# An antibody Fv against the late promoter transcription accessory protein

Let's begin with the surface our antibody covered on the late promoter transcription accessory protein. On one side, helices presented hydrophobic side chains bordered by glutamates. On the other, a helix ran out into a loop carrying an arginine and a lysine.

The target sequence: MPEDKVMTAEAFSERVLLRSLAANESILESLAAVVQDLDLEEESIKKLITPPLYSRLEAECADNRLIKNFKRSKKLDMFHGVL

The starting Fv: VH: EVQLVESGGGLVQPGGSLRLSCAASGFTFKVFLMNWVRQAPGKGLEWVGEINSFLDPATTHYAESVKGRFTISRDDSKNSLYLQMNSLKTEDTAVYYCARLYVGGRGGRNVDPNKYPWGQGTTVTVSS VL: DIVMTQTPLSLSVTPGQPASISCKSSQSLLGDNGKTFLNWVLQKPGQSPQRLIYEASNRFSGVPDRFSGSGSGTDFTLKISRVEAEDVGVYYCMQLRGDPTFGQGTKLEIK

Predicted starting complex, target first:
Amino acid sequence: MPEDKVMTAEAFSERVLLRSLAANESILESLAAVVQDLDLEEESIKKLITPPLYSRLEAECADNRLIKNFKRSKKLDMFHGVL
Amino acid sequence: EVQLVESGGGLVQPGGSLRLSCAASGFTFKVFLMNWVRQAPGKGLEWVGEINSFLDPATTHYAESVKGRFTISRDDSKNSLYLQMNSLKTEDTAVYYCARLYVGGRGGRNVDPNKYPWGQGTTVTVSS
Amino acid sequence: DIVMTQTPLSLSVTPGQPASISCKSSQSLLGDNGKTFLNWVLQKPGQSPQRLIYEASNRFSGVPDRFSGSGSGTDFTLKISRVEAEDVGVYYCMQLRGDPTFGQGTKLEIK
Repeated sequence: MPEDKVMTAEAFSERVLLRSLAANESILESLAAVVQDLDLEEESIKKLITPPLYSRLEAECADNRLIKNFKRSKKLDMFHGVL
Repeated sequence: EVQLVESGGGLVQPGGSLRLSCAASGFTFKVFLMNWVRQAPGKGLEWVGEINSFLDPATTHYAESVKGRFTISRDDSKNSLYLQMNSLKTEDTAVYYCARLYVGGRGGRNVDPNKYPWGQGTTVTVSS
Repeated sequence: DIVMTQTPLSLSVTPGQPASISCKSSQSLLGDNGKTFLNWVLQKPGQSPQRLIYEASNRFSGVPDRFSGSGSGTDFTLKISRVEAEDVGVYYCMQLRGDPTFGQGTKLEIK
């Protein structure tokens, strides 16, 4: 594993959001694409999702029913302490 | 290319058990909610259940007709979705599909249907 | 569960003529965000279901413009302006407002 940190949480979030805008796709689809491009594991993804990115993802998932029974407090607890 | 391939169907007696698999490829399987849908011979489509992504991996939901008998699970390291079927009844005879049912597009008319595939199905026959 | 009722259950249509399929839901499919959680799918003979319409009226990419969806609340319609031989199969409405449910299906055949 390389010692360098290639991606900060802020850079990851920006890349996801910029892709979503440029490709006119959901934030979830763009998250999936960036995760695949970077070959990220679940542990890394959890650390890279900033609270602002999570909040936007939560709103999108509720609006489009991409995650059922989505509760804001549950999702925030999962990502608590990421930053 | 996005693909879903179901397997594990077969002939089983009433009261028996069977485990279906769905192999996913060409997309980042772990971030998406996945569904099972079935179709009895000569009948329409019936939703069986769903499992959330790793963002909420404990959460599953089932049709009333299968609650308590069927269990959906996933193994994201293998890009695989599973359906454990217990206490099978003749009414469970069907072709079983895995699918991404929910469409999360923000673009208007250009949502690519290939991002939301159905598998080819695997046949379960429950008969004495 | 939200019950979906399709009419008719079977259609026989001369090529080039229009077809219309109705779908009614037992509850409103309008979400809090103003989106309508109604999809249409087609299952051609011997094939898996394929997607046609999402959010009641939006065609998926590659779906011919002779297919159009309309309706809101509880009453929905799929129209085919000029039926072609490749359109044969069973059409299902599917709601995604609650736990997914399907209409009974409408079989389209060519005379």

All structures here were modelled, and all binding effects were predicted from those models rather than measured. I'll mark antibody residues HC or LC for the heavy or light chain, and residues without a prefix belong to the target. Numbering is sequential along each chain, with no antibody scheme applied. Each candidate was built on the best design so far, which I'll call the working design.

## HC CDR2 and the contacts around N64 and R65

Relative to the starting design, HC P57->D made the antibody a better predicted binder. The proline had no steady contact with the target, and the aspartate only grazed K46. A negative charge near that lysine may have helped, as may a more flexible loop. The contacts explained little, though, particularly as HC Y116 lost its hydrogen bond to E29. This candidate became the working design.

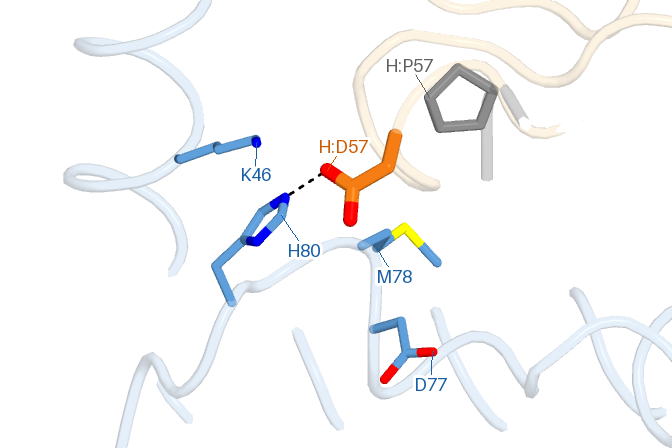
HC P57->D near K46, D77, M78 and H80, with the old side chain gray, the new one orange and target residues blue. Here and below, any dashes link polar atoms that lie close in one sampled model; the text follows the consensus of the predictions, so the two can differ.

The interaction between the target and the LC K35->N candidate was predicted to be essentially unaffected. In LC CDR1, lysine and asparagine each hydrogen-bonded to N64, suggesting that the positive charge was dispensable. The working design kept its lysine.

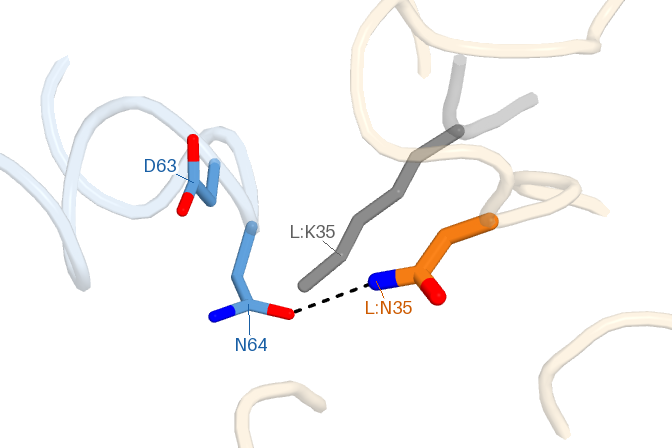
LC K35->N beside target D63 and N64.

HC Y102->K left the antibody's modelled hold on the target looser than that of the working design. The tyrosine, in HC CDR3, had rested against R65. Lysine reached the same arginine but brought a positive charge next to it, a likely source of repulsion. The salt bridge from HC E50 to K68 also disappeared, and the change was dropped.

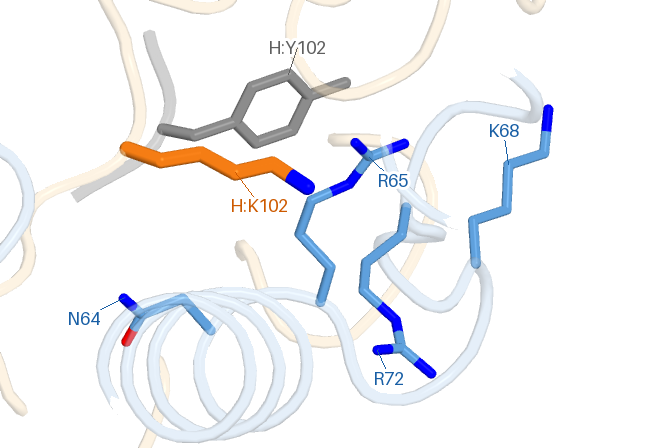
HC Y102->K with target N64, R65, K68 and R72.

## HC CDR1 and the light-chain loops

With HC T28->W, predicted binding worsened. This small threonine in HC CDR1 had sat against A32, hydrogen-bonding to its backbone and to Q36. Tryptophan spread over L31, A32, V35 and I45 but made neither bond, and nearby HC K30 traded its hydrogen bond to the L40 backbone for a salt bridge with E42. Apparently the wider hydrophobic contact did not repay the loss of well-placed polar bonds. Threonine stayed.

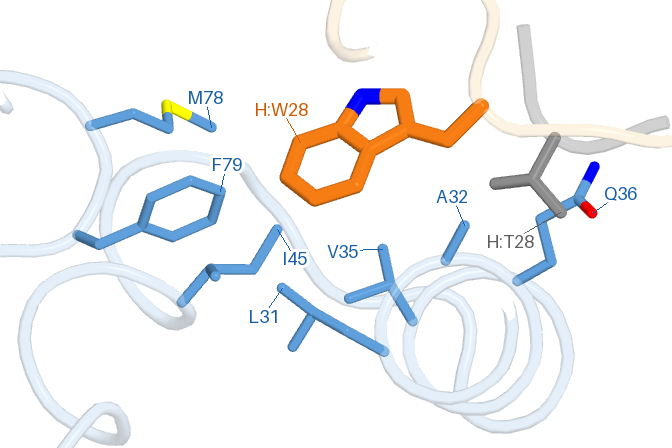
HC T28->W among target L31, A32, V35, Q36 and I45.

What LC P100->D did, basically, was reduce computed binding. Neither residue at this LC CDR3 position kept in touch with the target, so direct contacts gave no explanation. Elsewhere, HC K115 lost its salt bridge with E25 while HC Y116 regained its bond to E29. The proline, which was retained, may have supported the shape of its loop.

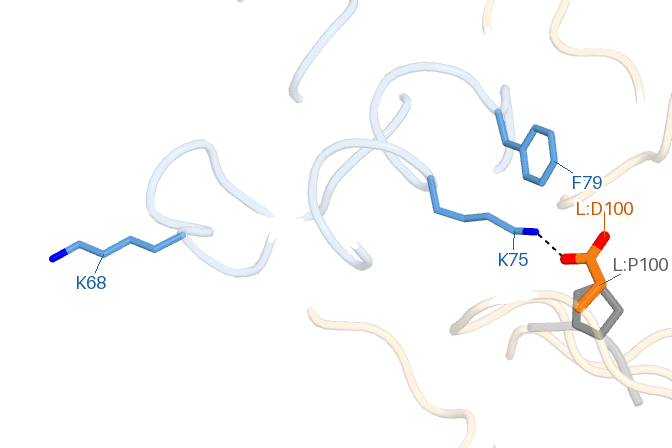
LC P100->D with target K68, K75 and F79.

With LC K35->R engineered into the antibody, the target was predicted to find it much the same partner. Arginine hydrogen-bonded to N64 just as lysine and asparagine had. The position seemed content with polar side chains of quite different lengths, and the working design stood.

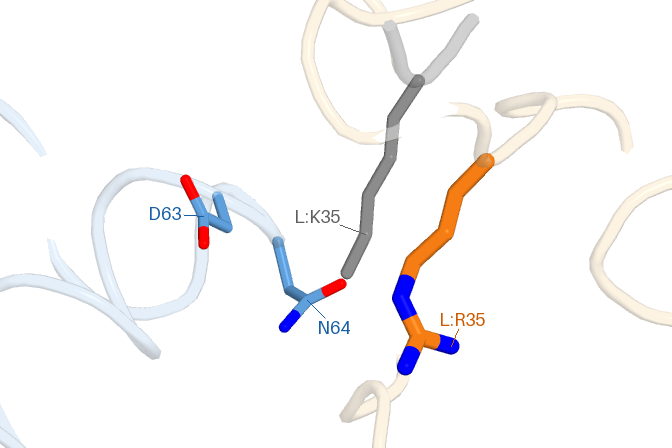
LC K35->R beside target D63 and N64.

## The heavy chain over the helical face

Relative to the working design, HC F54->K together with HC L55->K made the antibody a far poorer predicted binder. In HC CDR2, the phenylalanine had lain across E42, I45 and K46, while the leucine had brushed L28, L31 and I49. The candidate could not be placed reliably on the target, so I can't describe its new contacts. Charged side chains probably suited this largely greasy patch badly, although neither change was tested alone. Both were discarded.

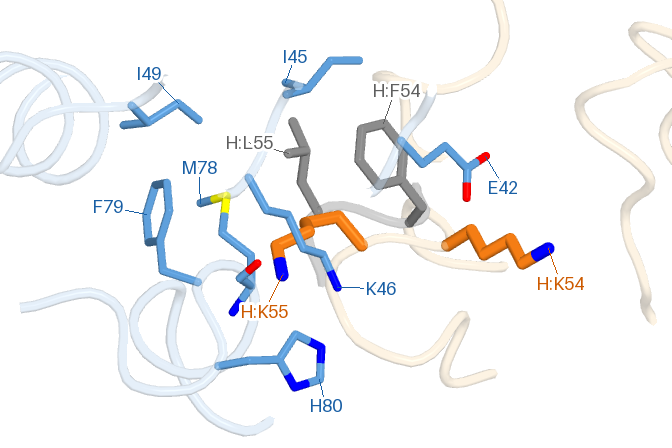
HC F54->K and HC L55->K, laid onto the earlier design's pose, near target E42, I45, K46 and I49.

The modelled interaction between the target and the candidate carrying HC L55->R and HC D57->E suffered greatly. Again there was no dependable bound arrangement to inspect. Putting arginine where leucine had skimmed hydrophobic residues looked more disruptive than lengthening the acid near K46, but that was only a chemical inference. Neither change was kept.

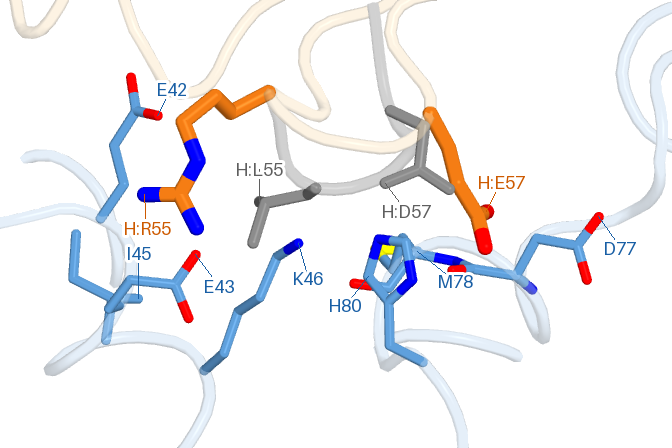
HC L55->R and HC D57->E, laid onto the earlier design's pose, near target E42, E43, I45 and K46.

HC F32->I left the predicted grip on the target looser. The phenylalanine ring in HC CDR1 had covered L28, E29 and A32, whereas isoleucine made no lasting contact. HC R106 picked up a hydrogen bond to the S20 backbone, and HC K115 lost its salt bridge with E25. Being hydrophobic was apparently insufficient without the ring's reach and flat face, so phenylalanine remained.

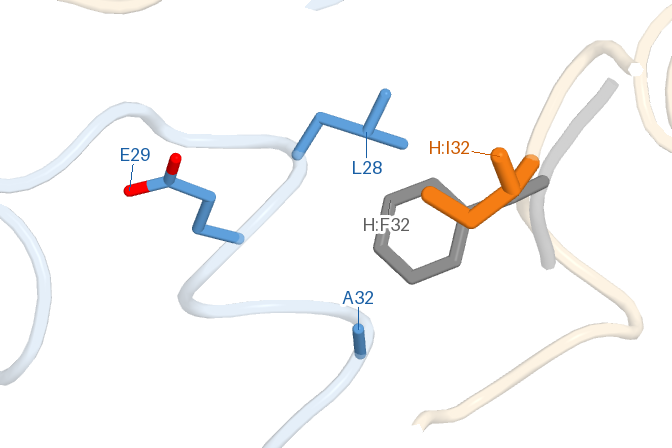
HC F32->I facing target L28, E29 and A32.

With HC L55->V, computed binding worsened sharply. Notice that leucine had touched L28, L31 and I49 only lightly, yet with valine the antibody had no trustworthy placement at all. Those faint contacts did not account for so large a loss. Taken with the lysine and arginine candidates, the result suggested a need for leucine's length and shape as well as its hydrophobicity. Leucine stayed.

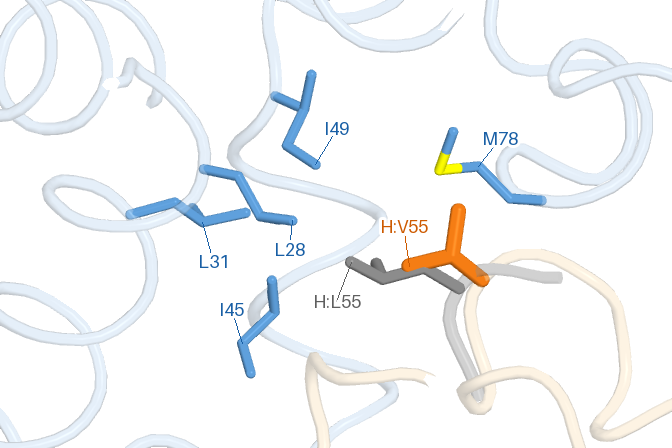
HC L55->V, laid onto the earlier design's pose, with target L28, L31, I45 and I49.

## Around R65 and the N24 loop

What HC D57->E and LC R97->Y did together was boost predicted binding. The heavy-chain acid exchanged a glancing contact with K46 for one with K75. In LC CDR3, the arginine had held no steady contact in the working design, while tyrosine leaned against R65 and made a backbone hydrogen bond with it. A neutral ring plausibly suited R65 better than another positive charge, though the contributions were not separated. Both changes entered the working design.

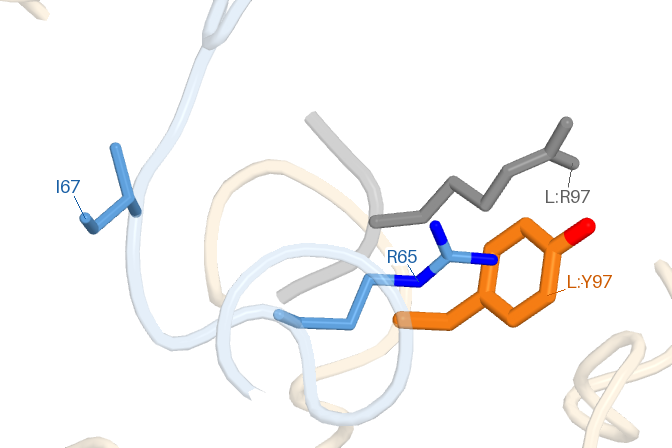
LC R97->Y with target R65 and I67.

With HC R100->H and LC Y97->W built in, the target was expected to find the antibody a far looser partner. The arginine in HC CDR3 had formed a salt bridge with E29, and histidine made no stable contact, although HC K115 now paired with that glutamate. Tryptophan kept just a trace of the tyrosine's contact with R65. Either loss could have mattered, and both changes were rejected.

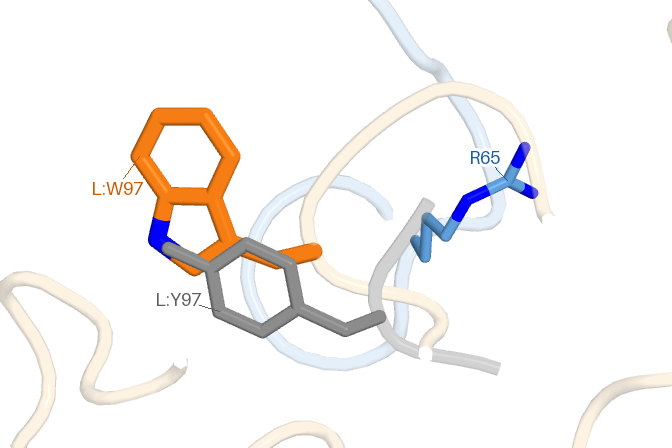
LC Y97->W beside target R65.

Relative to the working design, HC R106->K made the antibody a roughly equivalent binder in the predictions. Both side chains reached from HC CDR3 to lie along N24 and E25, and lysine added a hydrogen bond to the S20 backbone. One long, basic residue seemed about as good as the other, and arginine was retained.

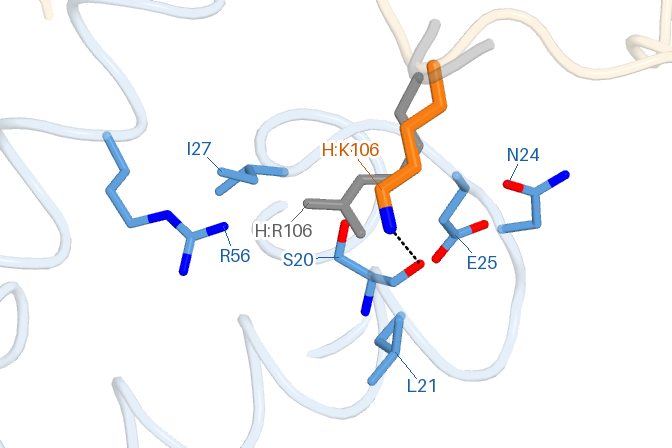
HC R106->K near target S20, L21, N24 and E25.

The computed interaction between the target and the LC F37->D candidate suffered badly. This LC CDR1 ring had nestled against N64 and R65. You might expect an acid to do well beside an arginine, but the short aspartate scarcely reached it. The lost aromatic surface probably outweighed a new contact between HC R109 and N24, and phenylalanine stayed.

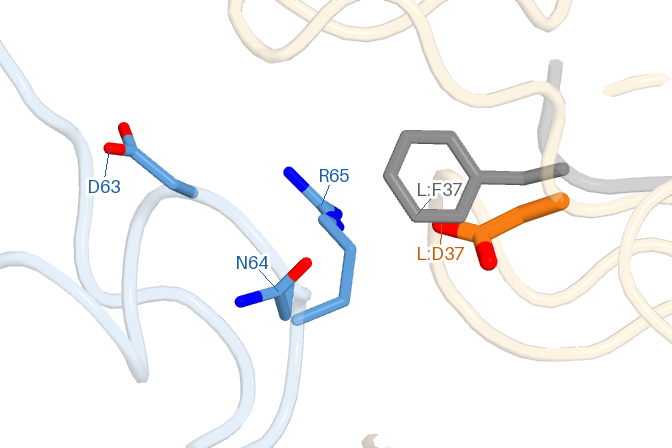
LC F37->D with target D63, N64 and R65.

## Across the heavy-chain loops

HC F32->Y with HC V103->P left the modelled hold on the target looser. Tyrosine preserved the ring's contacts with L28, E29 and A32 and added a hydrogen bond to E29, while HC E57 gained a salt bridge with K74. Valine had skirted N64 and L66, and proline skirted only L66. The contacts therefore offered no clear reason for the decline. Proline may have strained HC CDR3, or the hydroxyl may have been costly to bury. Neither was carried forward.

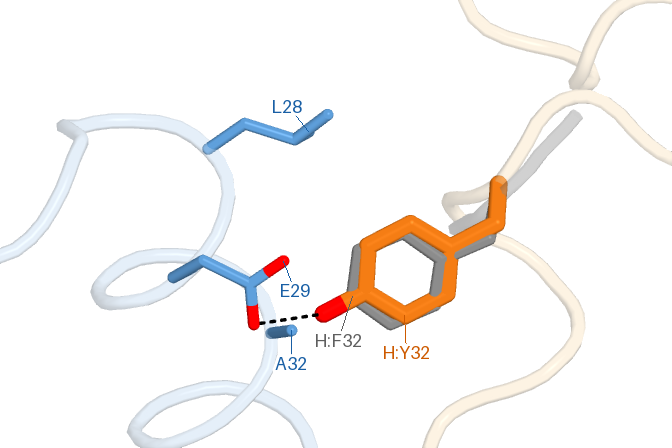
HC F32->Y facing target L28, E29 and A32.

With HC F32->R and HC R106->M, predicted binding worsened greatly. Methionine maintained the contacts with N24 and E25. The new arginine formed a salt bridge with E29 but gave up L28 and A32, and the antibody shifted, with HC T28 losing its hold on A32 and V35. The missing ring was the likelier cause, given the isoleucine result, though lost charge near E25 may have contributed. The working design was unchanged.

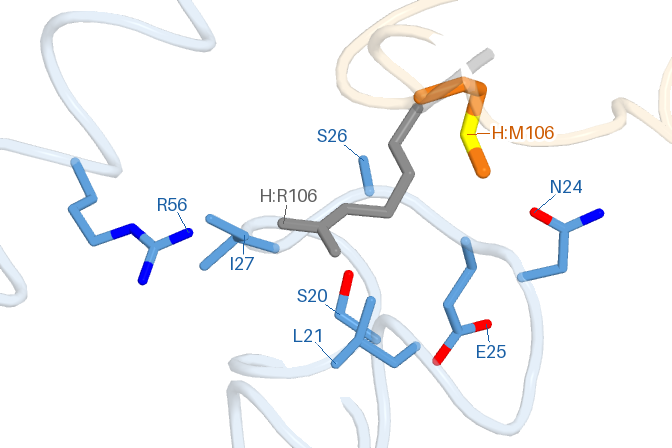
HC R106->M near target S20, N24, E25 and S26.

What HC D56->F and HC G108->S did, basically, was give predicted binding a large boost. The aspartate in HC CDR2 had touched I67 and K75. Phenylalanine settled among Y54, L57, E58, C61 and I67, and its neighbours engaged too: HC L55 made a backbone hydrogen bond with Y54, HC N52 bonded to the L66 backbone, and HC L33 met L66. The links from HC H61 to N69 and HC K115 to E25 were lost. In HC CDR3, serine merely brushed N24, as glycine had. Filling a mostly hydrophobic site was the more plausible explanation, but neither change was isolated. Both were kept.

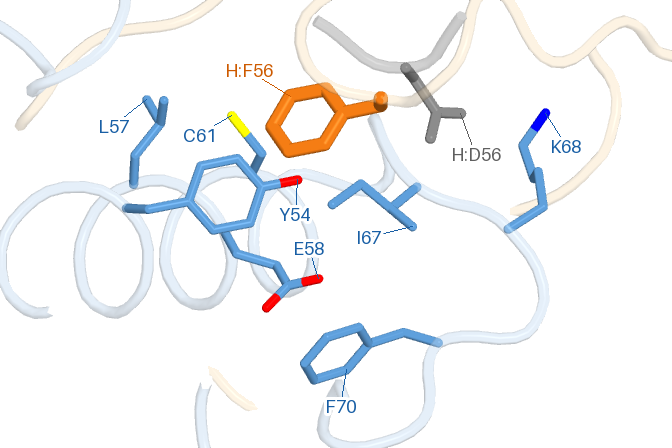
HC D56->F among target Y54, L57, E58, C61 and I67.

## The whole interface

That candidate was the best overall, differing from the start by HC D56->F, HC P57->E, HC G108->S and LC R97->Y. It was predicted to bind far better than the starting Fv, and its interface was modelled with confidence.

Its sequence: VH: EVQLVESGGGLVQPGGSLRLSCAASGFTFKVFLMNWVRQAPGKGLEWVGEINSFLFEATTHYAESVKGRFTISRDDSKNSLYLQMNSLKTEDTAVYYCARLYVGGRGSRNVDPNKYPWGQGTTVTVSS VL: DIVMTQTPLSLSVTPGQPASISCKSSQSLLGDNGKTFLNWVLQKPGQSPQRLIYEASNRFSGVPDRFSGSGSGTDFTLKISRVEAEDVGVYYCMQLYGDPTFGQGTKLEIK

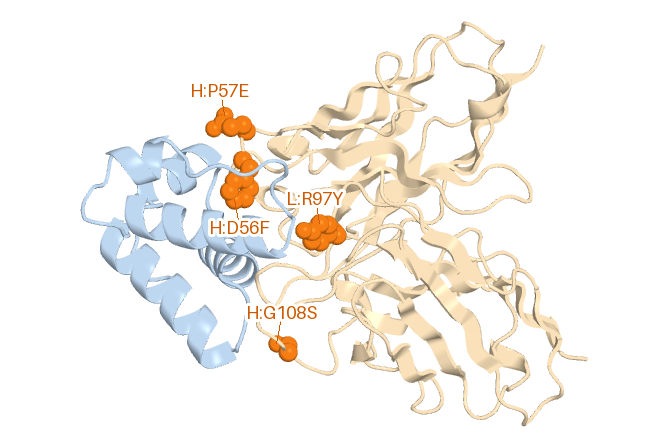
The final complex, with the target pale blue, the antibody pale orange and the side chains that differ from the start as orange spheres.

So what did this target want from a binder? Over the helices, the predictions favored well-fitted hydrophobic side chains, most clearly phenylalanine at HC 32 and leucine at HC 55. Paired changes also supported phenylalanines at HC 54 and HC 56. Around R65, they favored aromatic rings: phenylalanine at LC 37, tyrosine at HC 102 and, again on paired evidence, tyrosine at LC 97.

Among the polar positions, the predictions favored a small hydrogen-bonding threonine at HC 28, an acid at HC 57 and probably the arginine at HC 100 that paired with E29. LC 35 tolerated lysine, asparagine or arginine, and HC 106 accepted arginine or lysine.

They argued against putting charges on the hydrophobic patches, placing lysine against R65, shrinking well-fitted side chains or trading the hydrogen bonds of HC T28 for bulk. They also advised care with residues such as LC P100, which appeared to matter without any steady contact with the target.